# Shaping a nanobody against a DUF3024 domain

The surface our nanobody covers is part strand and part loop, rich in arginine, with aromatic side chains and prolines among the positive charges. It belongs to a DUF3024 domain-containing protein from the Terrabacteria group. Every structure here is a prediction, and each verdict on binding comes from scoring the modelled interface rather than from an experiment.

The target: MPLPEHDVEKLRDFCQARVPDRALDQVRVELELSPGAATIVEVRAPWREDYGPDWTRSALARLRYTMRTGVWTLYSRNFRGPIDPPKFRRYPFVGPSAKIEVLIEEIERDPMCAFWG

The starting nanobody: QVQLVESGGGLVQAGGSLKVSCAASGRTSSIYSMAWFRQAPGKEREFVSGIDDDGSTKYADSVKGRFTISRDNTKNTVSLQMDSLKPEDTAVYYCAANDIGLDDVSDPDDYDYWGQGTQVTVSS

A model of the two together, with the target as the first chain:
């Protein structure tokens, strides 16, 4: 079951544009796809510690697609929960929407400081 | 798509025990949370118990200590062992699943996949 390609492209464009080019060696924003959802992940460069150069990954938002109704539902990461696997809570300040742009705008503006820290 | 099929419902005397099971099939690798809800005639569907993919469980207050949820991730099956049954437990029991990874498994609006339900009847 594929997610809507046009919506996924908009999500990818958002993730790509989030980080200015001068910061790409320290932080990136990526989109992970699963059969019913898309997850926005922040990826940060290591502190160059002795144990290796692994980039860290932190899920920030998950967008669920409901095929029956054709809408996306926005979930925010519960930062008080476990890091792996991450847990999510439905974001109550914007409802489900068939227009992914509505949800992208809410994530970008982040008026409740739920996504970007 | 994911399909959920419940089994194990039936008629039991008050104080008795019953186990209901739910088998998931289809794209089951994306299932994170599974839960049981129930609906008695004339009432809204209510949360009974849920379990996420790390084994964390939650129970409605009305069933704590009497019901035990368990999950077999290799078979994508969730079971609800119901002990000390009361007539108030009479309902259709529905299995539900989602692919989000919820910190609160109790809200039916967070579930896209539902079974057809299995009747549990507790006689006095």
């Amino acid at each position: 079951m594929p997610l809507p390609e046009h919506d996924v492209e908009k999500l990818r464009d958002f993730c790509q544009a989030r980080v200015p080019d001068r910061a790409l060696d320290q932080v990136r924003v990526e989109l992970e796809l699963s059969p019913g959802a898309a997850t926005i992940v922040e990826v940060r460069a290591p502190w160059r510690e002795d144990y290796g150069p692994d980039w860290t990954r932190s899920a920030l938002a998950r967008l669920r697609y409901t095929m029956r109704t054709g809408v996306w539902t926005l979930y925010s990461r519960n930062f008080r929960g476990p890091i792996d696997p991450p847990k999510f809570r439905r974001y109550p300040f914007v409802g489900p929407s068939a227009k992914i742009e509505v949800l992208i705008e809410e994530i970008e503006r982040d008026p409740m400081c739920a996504f970007w820290g | 798509q994911v399909q959920l099929v419940e089994s194990g419902g039936g008629l039991v005397q008050a104080g008795g025990s019953l186990k209901v099971s739910c088998a998931a099939s289809g794209r089951t690798s994306s299932i994170y949370s599974m839960a049981w809800f129930r609906q008695a005639p004339g009432k809204e569907r209510e949360f009974v118990s849920g379990i996420d993919d790390d084994g964390s469980t939650k129970y409605a207050d009305s069933v704590k200590g009497r019901f035990t949820i368990s999950r077999d991730n290799t078979k994508n099956t969730v079971s609800l062992q119901m002990d000390s049954l009361k007539p108030e437990d009479t309902a259709v029991y529905y299995c539900a699943a989602n692919d989000i990874g919820l910190d609160d498994v109790s809200d039916p609006d967070d579930y896209d996949y539902w079974g057809q339900g299995t009747q549990v009847t507790v006689s006095s």

Numbering runs sequentially along each chain, with no antibody scheme. The target's strands supply Arg62, Arg64, Thr66, Tyr75 and Phe88 through Arg90, and its loops supply Pro35, Asn78 and Pro85 through Lys87. The nanobody meets them mostly through an acidic CDR3. Each step makes swaps in the best nanobody so far, which we call the reference.

## 1. Y32E+I100E

Computed binding goes down sharply, and the starting design remains the reference. There, Tyr32 in CDR1 only grazes the target's Arg62, while Ile100 in CDR3 rests against Arg62, Arg64 and Tyr75. Glutamates look attractive beside arginines, yet the variant cannot be placed reliably. Perhaps charge is a poor substitute for packing against their hydrocarbon stems.

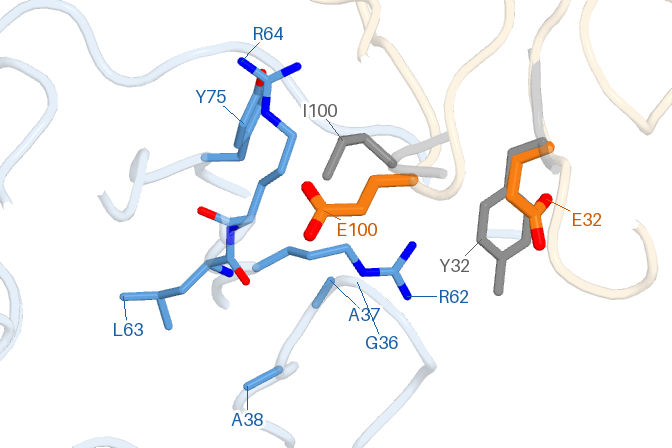
Y32E+I100E laid onto the reference pose near Arg62, Arg64 and Tyr75, with old side chains gray, new ones orange and target residues blue. Here and below, any dashes link polar atoms that lie close in one sampled model; the text goes by what most predictions agree on, which may be fewer bonds.

## 2. D107Y+D110L

This pair is predicted to diminish binding greatly. Both CDR3 aspartates form salt bridges with the target's Arg90, and Asp110 also hydrogen-bonds to Tyr75. Tyrosine and leucine leave that arginine without these negative partners, which may be why no dependable complex emerges.

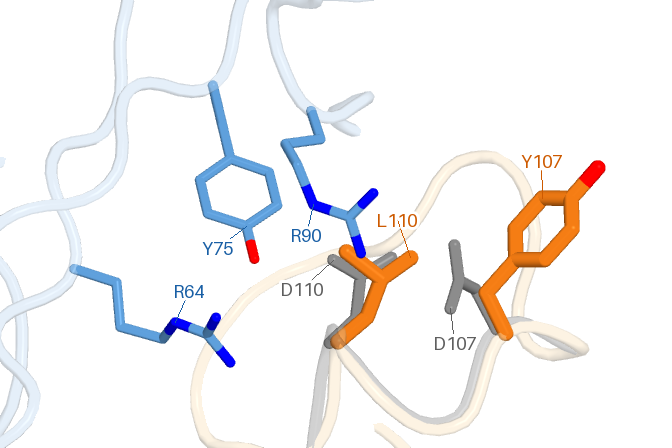
D107Y+D110L overlaid on the reference pose, beside the target's Arg64, Tyr75 and Arg90.

## 3. S30V+D99Q

Predicted affinity rises, and this variant becomes the reference. In CDR1, Val30 leans on the target's Pro35 as the serine did, but offers a more hydrophobic surface to the ring. In CDR3, Asp99 hardly reaches Gly36 and Arg62, whereas the longer Gln99 lies against Arg64. Either swap could be responsible.

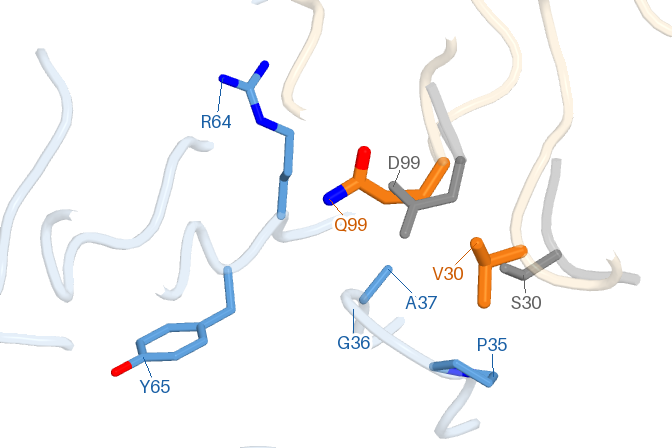
S30V+D99Q with the target's Pro35, Gly36 and Arg64.

## 4. S29F+G101N

Here predicted affinity falls a long way, so we keep the reference. Position 29 in CDR1 makes no lasting contact as either residue. In CDR3, Asn101 keeps the glycine's backbone hydrogen bond with the target's Phe88, packs against Lys87 and bonds to the backbone of Pro85 and Pro86.

The binder's Tyr32 also reaches Pro85, but Val30 leaves Pro35, Gln99 leaves Arg64, and Ile100 loses its backbone bond to Arg62. Those losses may outweigh the gains.

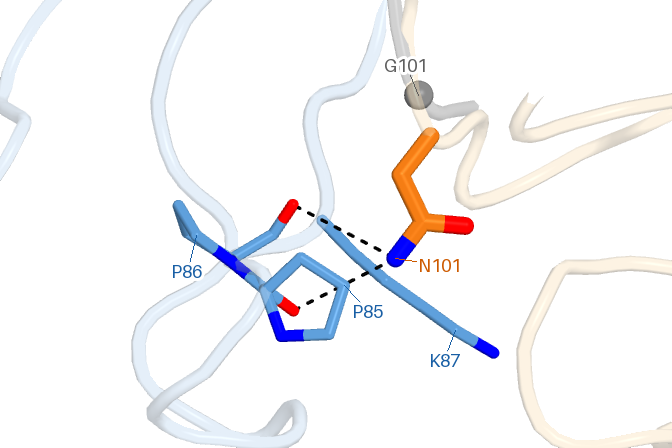
G101N beside the target's Pro85, Pro86 and Lys87.

## 5. Q99D+G101N

Computed binding goes down, and neither swap is retained. Asn101 makes the same contacts as in step 4, while the restored Asp99 merely brushes the target's Pro35, Arg62 and Arg64. Again Val30 comes off Pro35 and Ile100 loses its bond to Arg62, and Asp110's backbone bond to Arg64 goes too. The nanobody seems to trade one edge of the site for another.

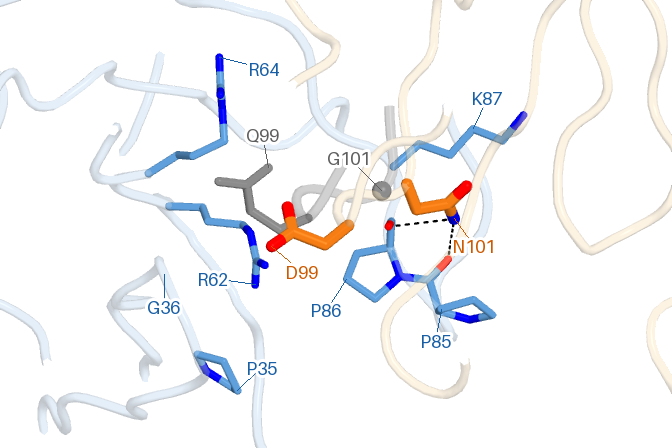
Q99D+G101N among the target's Pro35, Arg62, Arg64 and Pro85 through Lys87.

## 6. L102Y+D112T

The result is a steep fall in predicted affinity. In the reference CDR3, Leu102 sits against the target's Tyr75, and Asp112 makes a salt bridge with Arg64 and a hydrogen bond with Thr66. Tyrosine adds bulk and threonine removes the charge; either might explain why the variant finds no convincing position.

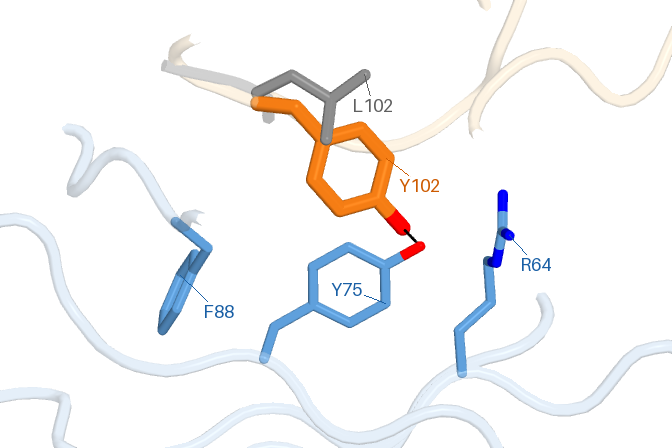
L102Y near the target's Arg64, Tyr75 and Phe88.

## 7. G101K+Y111L

These CDR3 swaps are predicted to diminish binding severely. Gly101 pairs its backbone with the target's Phe88, and Tyr111 only skims Arg64. The variant's placement is too uncertain to read new contacts, but a lysine near the target's Lys87 could be repelled, and Tyr111 may help support its own loop.

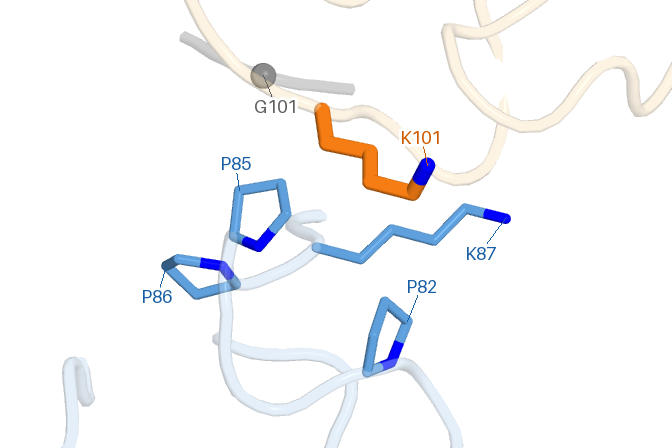
G101K next to the target's Pro85, Pro86 and Lys87.

## 8. V30L+L102M

Computed binding drops far below the reference. Leu30 still meets the target's Pro35, and the flexible Met102 extends beyond Tyr75 to Phe88 and Arg89. Meanwhile Gln99 slips off Arg64, Ile100 slips off Phe88, and Asp110 loses its backbone bond to Arg64. These shifts do not clearly explain so large a drop, but reaching more residues is evidently no guarantee of a better design.

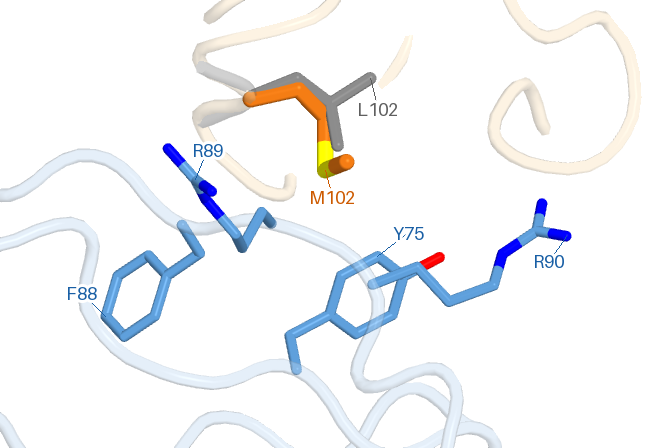
L102M with the target's Tyr75, Phe88, Arg89 and Arg90.

## 9. I100Q+D109E

Predicted affinity falls heavily, with no trustworthy arrangement of the two chains. In the reference, Ile100 nestles among the target's Arg62, Arg64, Tyr75 and Phe88, and Asp109, further along CDR3, makes a backbone hydrogen bond to Arg64. Glutamate could in principle keep that bond, so suspicion leans toward the long, polar Gln100.

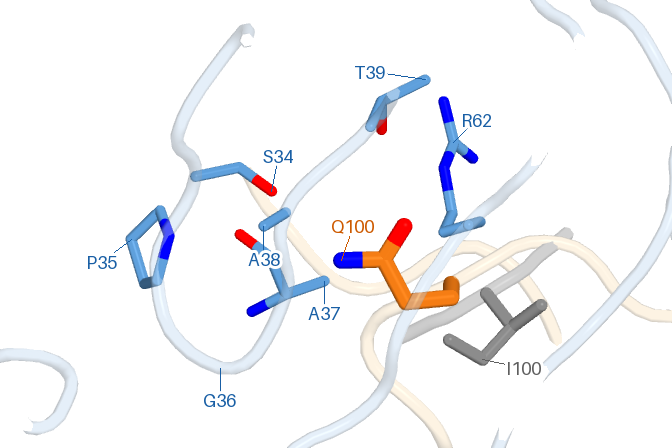
I100Q superimposed on the reference pose, near the target's Pro35, Gly36 and Arg62.

## 10. I100R+L102K

Down goes computed binding, by a wide margin. Ile100 and Leu102 both press hydrophobic side chains against the target's Tyr75, and the swaps bring positive charges to a surface already lined with arginines. Repulsion and lost packing are plausible reasons why the model settles on no reliable complex.

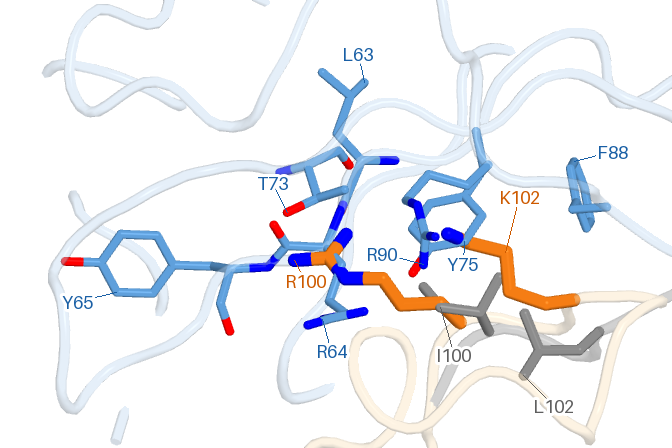
I100R+L102K laid onto the reference pose, with the target's Arg64, Tyr75, Phe88 and Arg90.

## 11. S33D+G101N

This combination is predicted to boost binding, and it becomes the reference. Asn101 bonds to the backbone of the target's Pro86, packs against Lys87 and keeps the pairing with Phe88. Leu102 gains a backbone bond to Lys87. The contacts lost in step 8 disappear here too, so they seem dispensable.

Unlike in steps 4 and 5, Asn101 arrives without costing Val30 its hold on Pro35 or Ile100 its bond to Arg62. Position 33 in CDR1 has no steady contact before or after, so any help from the aspartate is presumably indirect, through charge or loop shape. The gain belongs to the pair.

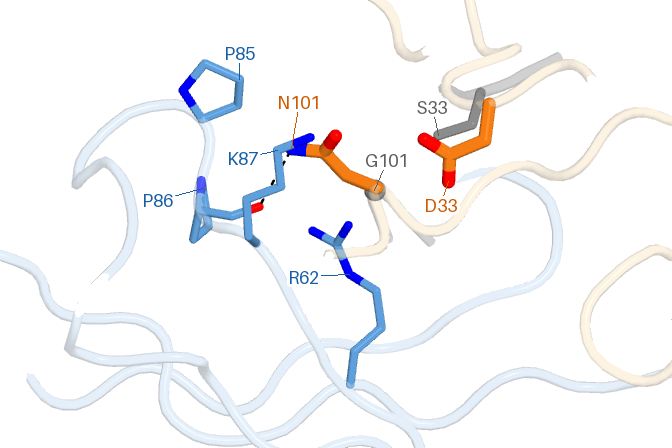
S33D+G101N with the target's Arg62, Pro85, Pro86 and Lys87.

## 12. D103G+Y111F

Computed binding goes down dramatically. Asp103 in CDR3 hydrogen-bonds to the target's Asn78, makes a salt bridge with Arg89 and pairs its backbone with Phe88. Glycine removes the side chain and may loosen the loop, while Phe111 only removes a hydroxyl from a residue that scarcely meets Arg64. The first swap is the likelier reason that no credible complex forms.

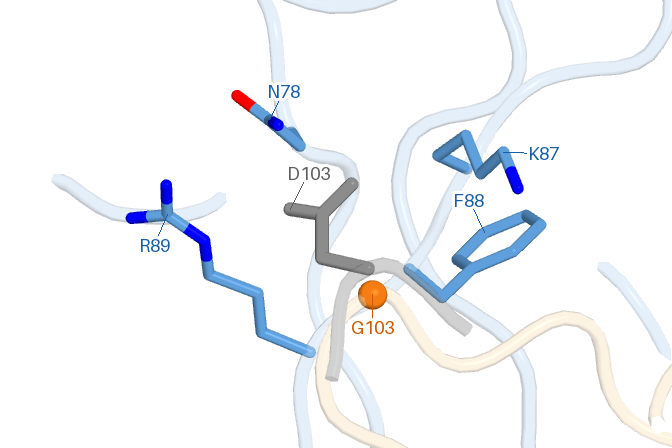
D103G overlaid on the reference pose, by the target's Asn78, Phe88 and Arg89.

## 13. I100T+D109Y

Predicted affinity holds about level, and the reference stays. Thr100, branched like isoleucine, hydrogen-bonds to the target's Arg62 and packs against Arg62, Tyr75 and Phe88. Tyr109 keeps the backbone bond to Arg64, bonds to Thr73 and spreads over Arg90 and Pro96.

Elsewhere, the binder's Tyr32 reaches Pro85, and Gln99 bonds to Pro35 and Arg62. However, Asp110 gives up its salt bridge with Arg64, and Asp112 its bond to Thr66. Gains and losses appear to cancel.

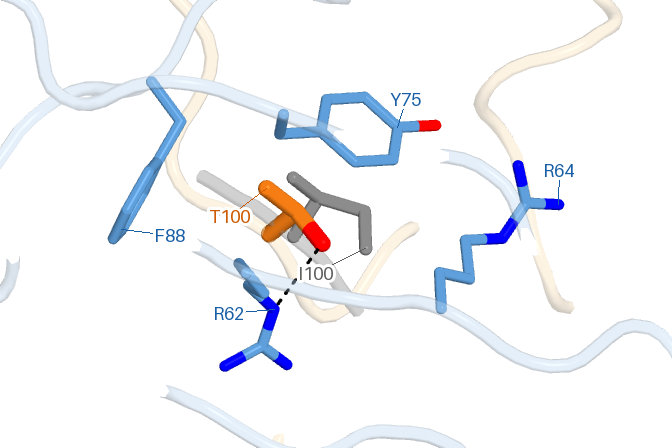
I100T among the target's Arg62, Arg64, Tyr75 and Phe88.

## 14. N101V+D109Q

A large fall in predicted affinity follows, and the binding position becomes unreliable. Valine cannot reproduce Asn101's side-chain bond to the backbone of the target's Pro86, and its branching may strain the pairing with Phe88. Gln109 removes a charge, but so did Tyr109 without overall harm, which points tentatively to the valine.

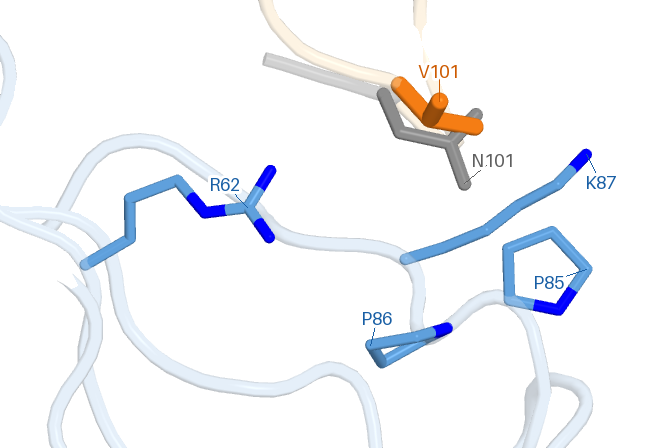
N101V near the target's Arg62, Pro86 and Lys87.

## 15. V30I+D110E

Conservative as they look, these swaps are predicted to diminish binding substantially. Ile30 still rests on the target's Pro35. Glu110 holds Arg64 and Tyr75 and adds a backbone bond to Arg64, but drops the salt bridge with Arg90.

Although Ile100 regains Phe88, it loses its bond to Arg62, while Asn101 and Leu102 lose theirs to Pro86 and Lys87. One extra carbon at either swapped position may be enough to shift CDR3.

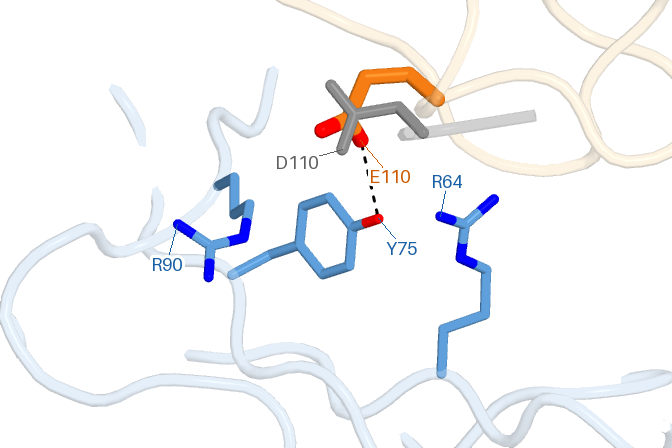
D110E with the target's Arg64, Tyr75 and Arg90.

## What this target wants

The best design comes from step 11 and carries S30V+S33D+D99Q+G101N. Its computed binding is far above the start, though its modelled interface is only moderately confident.

The final nanobody: QVQLVESGGGLVQAGGSLKVSCAASGRTSVIYDMAWFRQAPGKEREFVSGIDDDGSTKYADSVKGRFTISRDNTKNTVSLQMDSLKPEDTAVYYCAANQINLDDVSDPDDYDYWGQGTQVTVSS

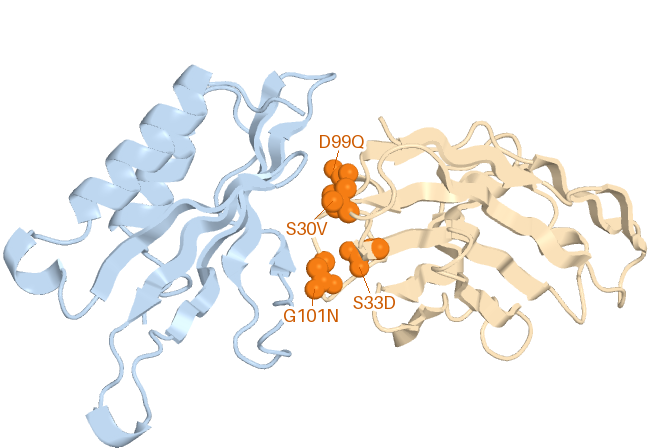
The whole final complex, with the target pale blue, the nanobody pale orange and the side chains that differ from the start as orange spheres.

Because the swaps come in pairs, preferences at single positions are inferences. The predictions favor an acidic binder against this basic surface: Asp103 facing the target's Asn78 and Arg89, Asp107 facing Arg90, Asp110 spanning Arg64, Tyr75 and Arg90, and Asp112 facing Arg64 and Thr66. From CDR2, Asp52 pairs with Lys87.

Amid those charges, they favor compact packing residues: valine at binder position 30 against Pro35, and isoleucine at 100 and leucine at 102 against Tyr75. Thr100 is tolerated together with Tyr109. The backbones of binder residues 101 and 103 pair with Phe88, and asparagine at 101 is favored only in the design that also has Asp33.

The predictions argue against adding positive charge to CDR3, placing long polar side chains at 100, or enlarging residues 30 and 102. Above all, they favor keeping the aspartates that reach the target's arginines with their side chains, at their present length and charge.